# A helical minibinder against ACR (COG1399) from Prevotellaceae

The starting design was a 63-residue minibinder that laid two helices against the target, ACR (COG1399) from Prevotellaceae.

Target sequence, possibly one domain of the protein: MRDLKPFKIDLKALTDQVATYEFKLDDAYFEAIEAPDIQKGNLSVALSIRRIAGSFELSFHIQGFVIVTCDLCLDEMQQPIDTENKLMAKFGEEYSDDDDLIVVPEREGVLDISWFIYEFIDLSVPIKHVHAPGKCNAEMTKKLQELSATRSSLEDGEEAVNPRWAGLEKLKTIIKD

Starting design: SLLNFYKMAWFETLKSIKENRAMIEEIGDRDRERVRRLEEEIERLFKIARKLRLEIMKIEAAQ

Backbone model:
């Protein structure tokens, strides 16, 4: 899926009590999102949108796998994904995303779900992911053990500088909440 | 570009959420006050992620 347009749902056009959608996600979806970490996968998304008391309940079921790097051997691995998520949305004056409720301007009526789908996938991938025991690339494991022994000696005095944390803290101050 | 900045910041925020969740799992019941502080930080990170996602949506809707 090279174009994210199909993920833009026209909520104003929904007349039934329940509407259902199915999407297939492949490498083209991840390319279109421009994600730096997760760039490959094959997944199915089942979306159900139910009208409830002037709001919309969006229920997602995402199944498949993404390709990630094993944190032990650095070779590629399939990370299974099977996750269910819900969103609530309603019409309002301006876009907002507070208190687990998404507000879409009524004049627009369109909710882009592509970013929510990516977020649900990314958050279901553990920060540390490794092959099953015995499945790591043996040659890579051996090389990394050699490098790790050398690096451990060097890291005694340089523990725990995390550039992402520093960058994120600056971002928090720039983007006022 | 501003859009790229917001997208990259959003990806980094998601990664930080996952790092905090992993720390909570590793700590478990050994230090409940530290887990509570990590949970509070995760809530702050989700607020940031929602704000960044909202800004991305606004920019793309204006195009």

On helix 1, binder W10 and L14 met the target helix spanning W115 to L123, while K7, F11, K15 and K18 reached the loops around target P36 and I127. Helix 2 placed binder R53 between target D97 and E119, and binder M57 against target Y95 and F116. All structures and binding outcomes here were computed, and none was measured. Each candidate was made from the working design, the best at that point, and compared with it.

## Helix 1 and the target loops

The first candidate combined F11->A and K15->R. Binder F11 had rested on target P36, and K15 on target I127. Predicted binding was better than that of the starting design, and both mutations were carried forward. A11 still touched P36, while R15 formed a salt bridge with target D37, despite lying against the like-charged target R164. The new charge pair may have helped, but neither mutation was tested alone.

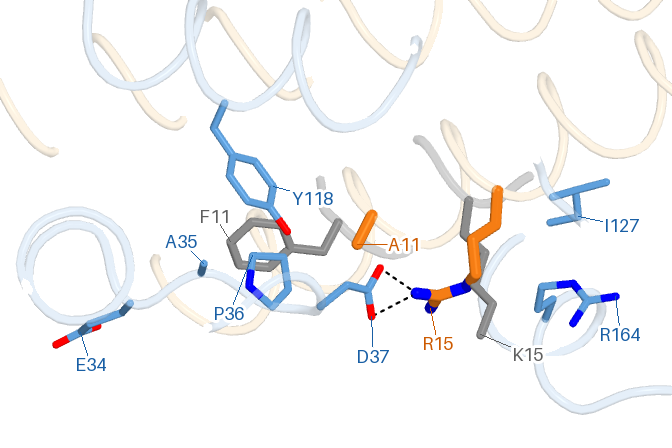
F11->A and K15->R near target P36, D37, I127 and R164, with old side chains gray, new ones orange and target residues blue. Here and below, any dashes link polar atoms that lie close in one sampled model; the discussion ignores those that don't recur across predictions.

Next came R15->N and K18->F. R15 had paired with target D37, while K18 had paired with target D122 and hydrogen-bonded to the backbone of D122 and V125. Modelled binding was greatly weakened, and the candidate was dropped. The binder shifted, and neither new residue kept a stable contact. Removing two positive charges that faced acidic partners was the likely cause.

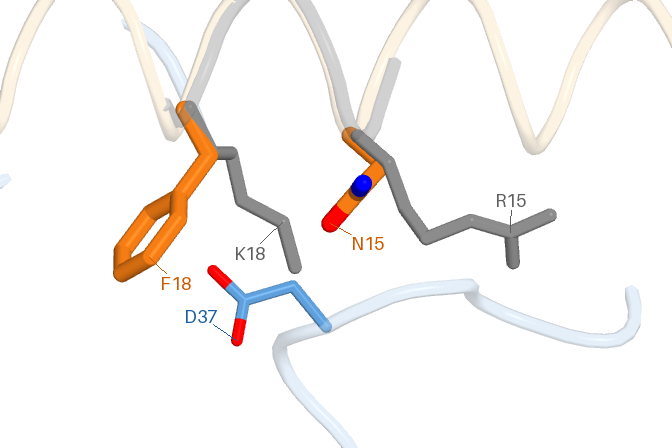
R15->N and K18->F with target D37, the old binder overlaid on the new pose.

## The target's C-terminal segment

A9->V and K51->I changed residues that had touched target L171 and I175, respectively. The predicted interface was worse than the working design's, so neither was kept. V9 and I51 met the same partners as before, and the contacts did not explain the decline.

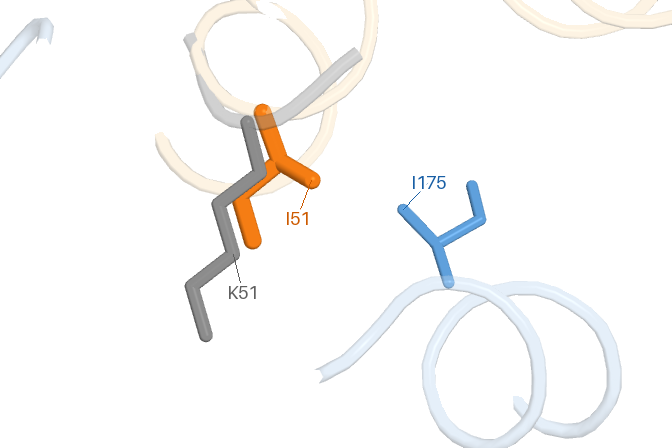
K51->I beside target I175.

D29->G altered a binder loop residue with no lasting target contact, and L52->I one that had leaned on target L171. Together they left predicted affinity about unchanged, and the working design stayed as it was. I52 lost the contact with L171, and binder K7 gained one with target P36. The contact at position 52 therefore seemed dispensable.

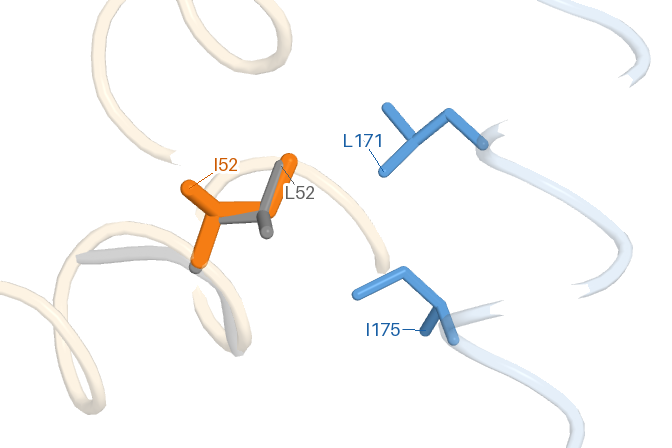
L52->I near target L171 and I175.

## The acidic stretch and the neighboring target helix

L52->I appeared again, now with R53->W. L52 had touched target L171, and R53 had formed salt bridges with target D97, D100 and E119. The change was predicted to hurt binding badly and was discarded. W53 lay against target I102, L111, W115 and F116, but the salt bridges vanished, as did those from binder R50 to target D99 and D100. Since L52->I had been tolerated in the previous pair, R53->W was the likelier cause: added nonpolar contact apparently could not replace charge pairing.

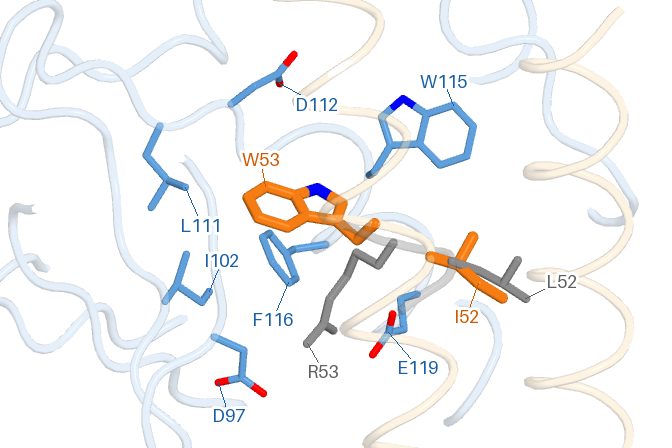
R53->W and L52->I with target D97, I102, L111, W115, F116 and E119.

I48->V came with R50->V. I48 had only grazed target L171 and I175, whereas R50 had touched target D97 and paired with D99 and D100. Computed binding was far worse than that of the working design, which was retained. V48 made no stable contact, V50 reached only D97, and binder R53 lost its bridge to D97. A short, uncharged side chain probably suited this acidic stretch poorly, though I48->V may have contributed.

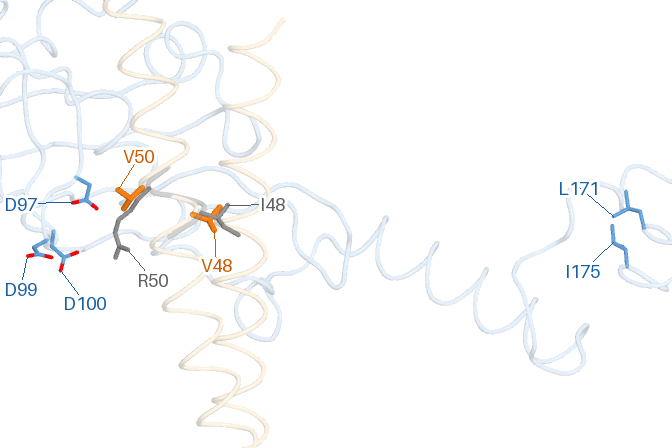
R50->V and I48->V with target D97, D99, D100, L171 and I175.

W10->Y and L14->N both faced the target helix. W10 had contacted target W115, Y118 and E119, with a hydrogen bond to E119, and L14 had sat among target E119, D122 and L123. Predicted binding weakened, and the pair was set aside. Y10 kept the hydrogen bond but lost Y118. N14 hydrogen-bonded to D122 but lost E119, and binder F46 came away from L123. Looser packing around L123 may have cost more than the new polar bond returned.

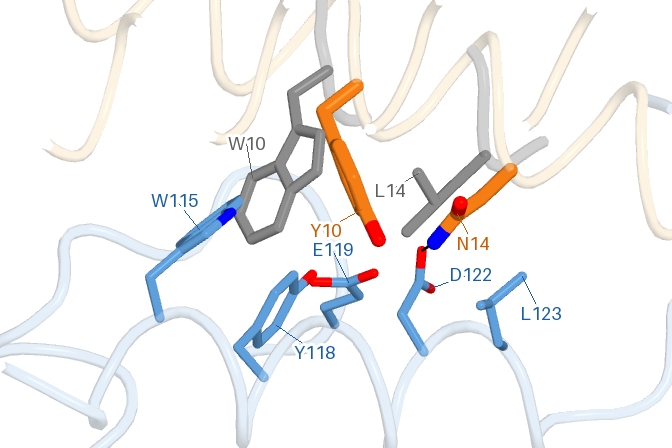
W10->Y and L14->N against target W115, Y118, E119, D122 and L123.

Another candidate carried F5->G and R50->I. F5 had touched target I174, and R50 had bridged to target D99 and D100. The modelled interface came out worse, so neither mutation was adopted. I50 touched only target D97, G5 had no lasting partner, and other contacts with target L171 and I175 disappeared. Lost charge was again a plausible reason, as was glycine's tendency to loosen a helix.

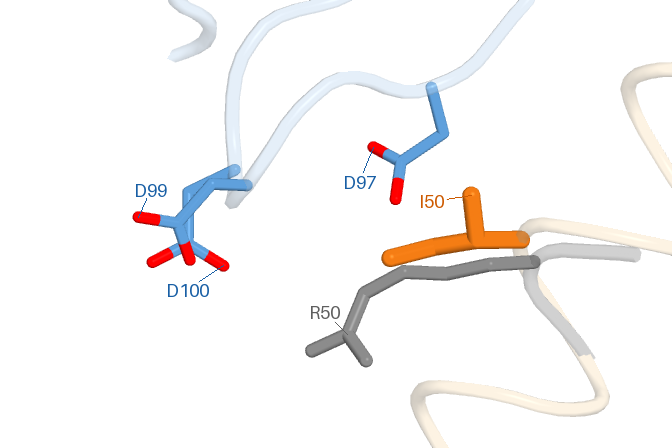
R50->I beside target D97, D99 and D100.

## Around target W115 and E34

L52->N and I56->L replaced residues that had rested on target L171 and W115, respectively. They raised predicted affinity, and both entered the working design. L56 stayed on W115, N52 had no stable partner, and binder F5, A9 and K51 let go of the target's C-terminal segment. Meanwhile binder K7 gained a hydrogen bond to the backbone of target E34 and a contact with P36, and binder K18 settled against target D122. Closer seating of helix 1 may have outweighed the lost contacts.

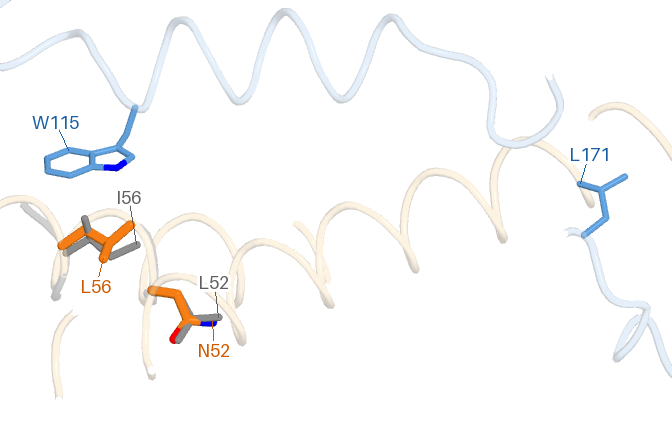
I56->L and L52->N with target W115 and L171.

K7->Y was paired with E60->N. K7 had formed a salt bridge with target E34 and hydrogen bonds to the backbone of I33 and E34, while E60 had touched target W115. The change hurt modelled binding severely and was not kept. Y7 bonded to the same loop's backbone and lay along it, but without the salt bridge. N60 still met W115, although binder L56 no longer did. The missing charge pair may have mattered more than tyrosine's broader contact.

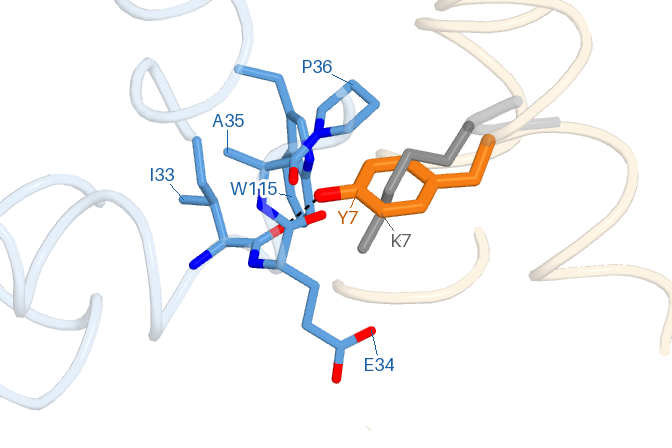
K7->Y beside target I33, E34, A35, P36 and W115.

## Around target L123

L14->K and I17->R changed two residues that had both touched target L123, with L14 also meeting E119 and D122. Predicted binding was far worse than that of the working design, and the candidate was rejected. The binder could not be placed reliably, so its new contacts were unknown. Long, charged side chains were probably poor partners for the leucine, even with acidic residues nearby.

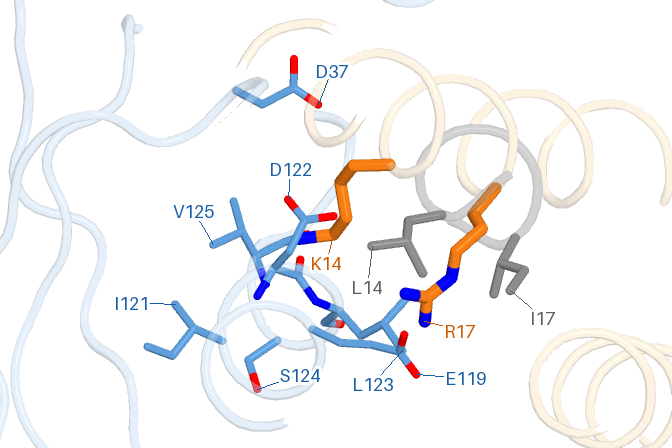
L14->K and I17->R overlaid on the earlier pose, near target E119, D122 and L123.

F46->P and L56->R followed. F46 had lain against target L123, and L56 against target W115. Computed binding weakened sharply, leaving the working design in place. No dependable arrangement of the complex emerged. Proline may have disrupted helix 2, and arginine may have fitted badly where a compact nonpolar side chain had been.

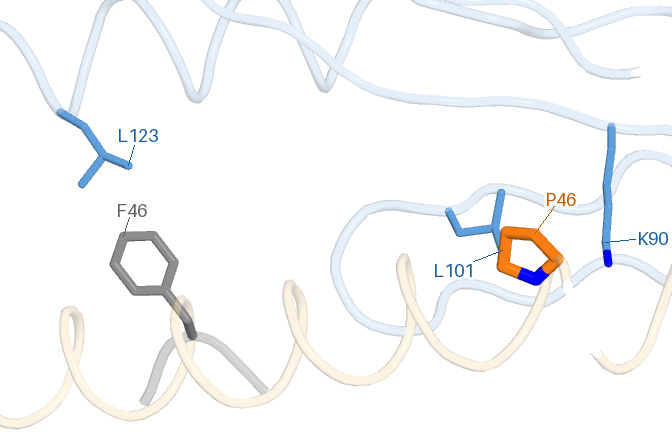
F46->P overlaid on the earlier pose, near target K90, L101 and L123.

## Target E119 and its surroundings

R34->K and R53->Y replaced two arginines. R34 had no regular target contact, while R53 had paired with target D97, D100 and E119. The predicted interface was far poorer, and both mutations were dropped. K34 likewise found no partner. Y53 touched target W115 and F116 and hydrogen-bonded to the backbone of D112, but made no salt bridges. As with tryptophan, an aromatic ring here seemed unable to stand in for the positive charge.

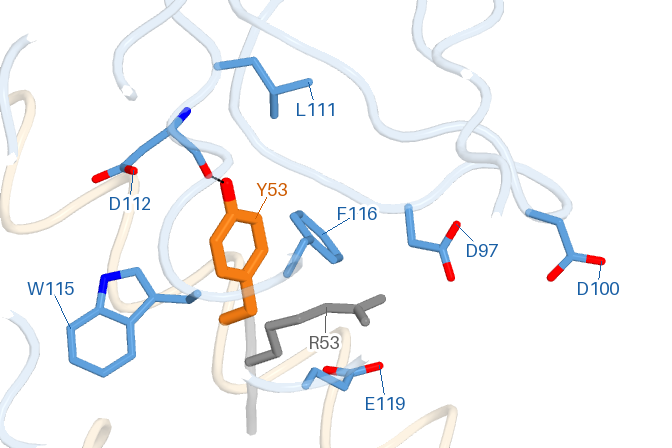
R53->Y among target D97, D100, D112, W115, F116 and E119.

W10->F came with L56->I, which restored the starting residue at 56. W10 had touched target W115, Y118 and E119 and hydrogen-bonded to E119, and L56 had touched W115. The pair raised predicted affinity, and this candidate became the working design. The pose shifted: F10 met W115 and E119 without the hydrogen bond, I56 stayed on W115, and binder E60 gained a hydrogen bond to W115. Binder R50 left target D99 and D100. The smaller ring may have allowed better seating, though its effect could not be separated from that of L56->I. Tyrosine at 10 had fared worse, but in the company of L14->N.

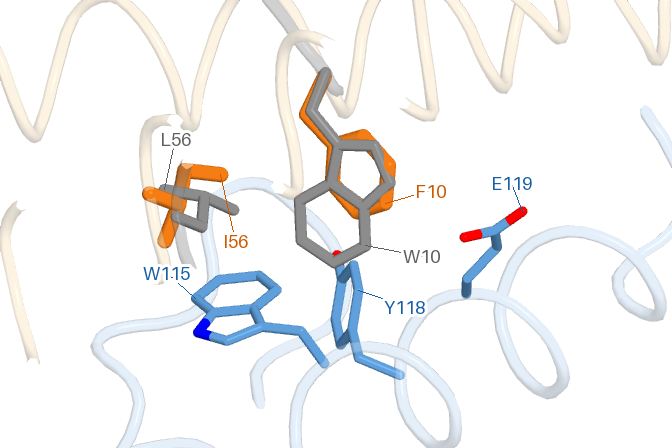
W10->F and L56->I with target W115, Y118 and E119.

L14->H and R15->D changed neighbors on helix 1. L14 had sat among target E119, D122 and L123, and R15 had paired with target D37 and touched I127. The change was predicted to hurt binding greatly and was discarded. There was no trustworthy pose to inspect. Histidine may have been too polar for the leucine's site, and aspartate would be expected to repel D37.

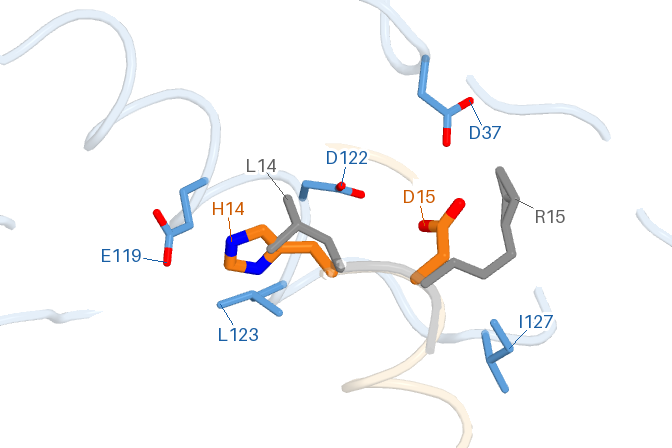
L14->H and R15->D overlaid on the earlier pose, near target D37, E119, D122, L123 and I127.

I17->V was combined with R53->E. I17 had touched target L123, and R53 had bridged target D97 and E119 while lying against W115 and F116. Modelled binding was far worse than that of the working design, so neither was kept. The binder's placement was again uncertain. Reversing the charge between two acidic residues was the likely problem, though the shorter valine may also have lost packing.

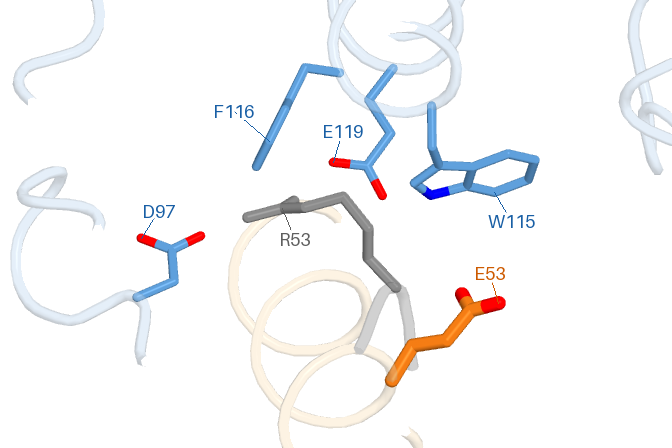
R53->E overlaid on the earlier pose, near target D97, W115, F116 and E119.

## The whole interface

The best design overall was the candidate made by W10->F and L56->I. It differed from the start by W10->F, F11->A, K15->R and L52->N. Its predicted binding was far better than the starting design's, and its interface was modelled with confidence.

Final design: SLLNFYKMAFAETLRSIKENRAMIEEIGDRDRERVRRLEEEIERLFKIARKNRLEIMKIEAAQ

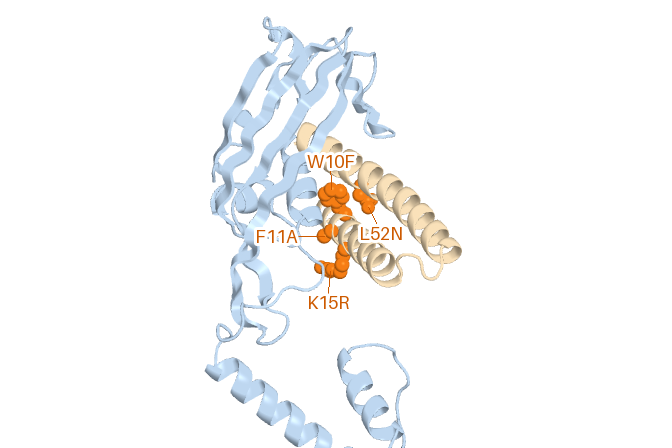
The final complex, with the target pale blue, the binder pale orange and side chains that differ from the start shown as orange spheres.

The predictions favored a nonpolar center against the target helix. Binder F10 and I56 covered target W115, binder L14, I17 and F46 gathered around target L123, and binder M57 met target Y95 and F116. Alanine was enough at binder position 11, and contacts with the target's C-terminal segment appeared unnecessary.

Around that center, the predictions favored long, positive side chains facing the target's acidic residues: binder K7 at target E34, R15 at D37, K18 at D122, and R53 between D97 and E119. Arginine also seemed preferable at binder position 50, although it formed no salt bridge in the final design.

Because mutations came in pairs, these assignments remained inferences. The best supported was R53, as every candidate that replaced it was predicted to bind far worse. The predictions argued against trading these positive residues for uncharged or acidic ones, even aromatics that add contact. They also disfavored polar or charged side chains at binder positions 14 and 17, and proline within helix 2.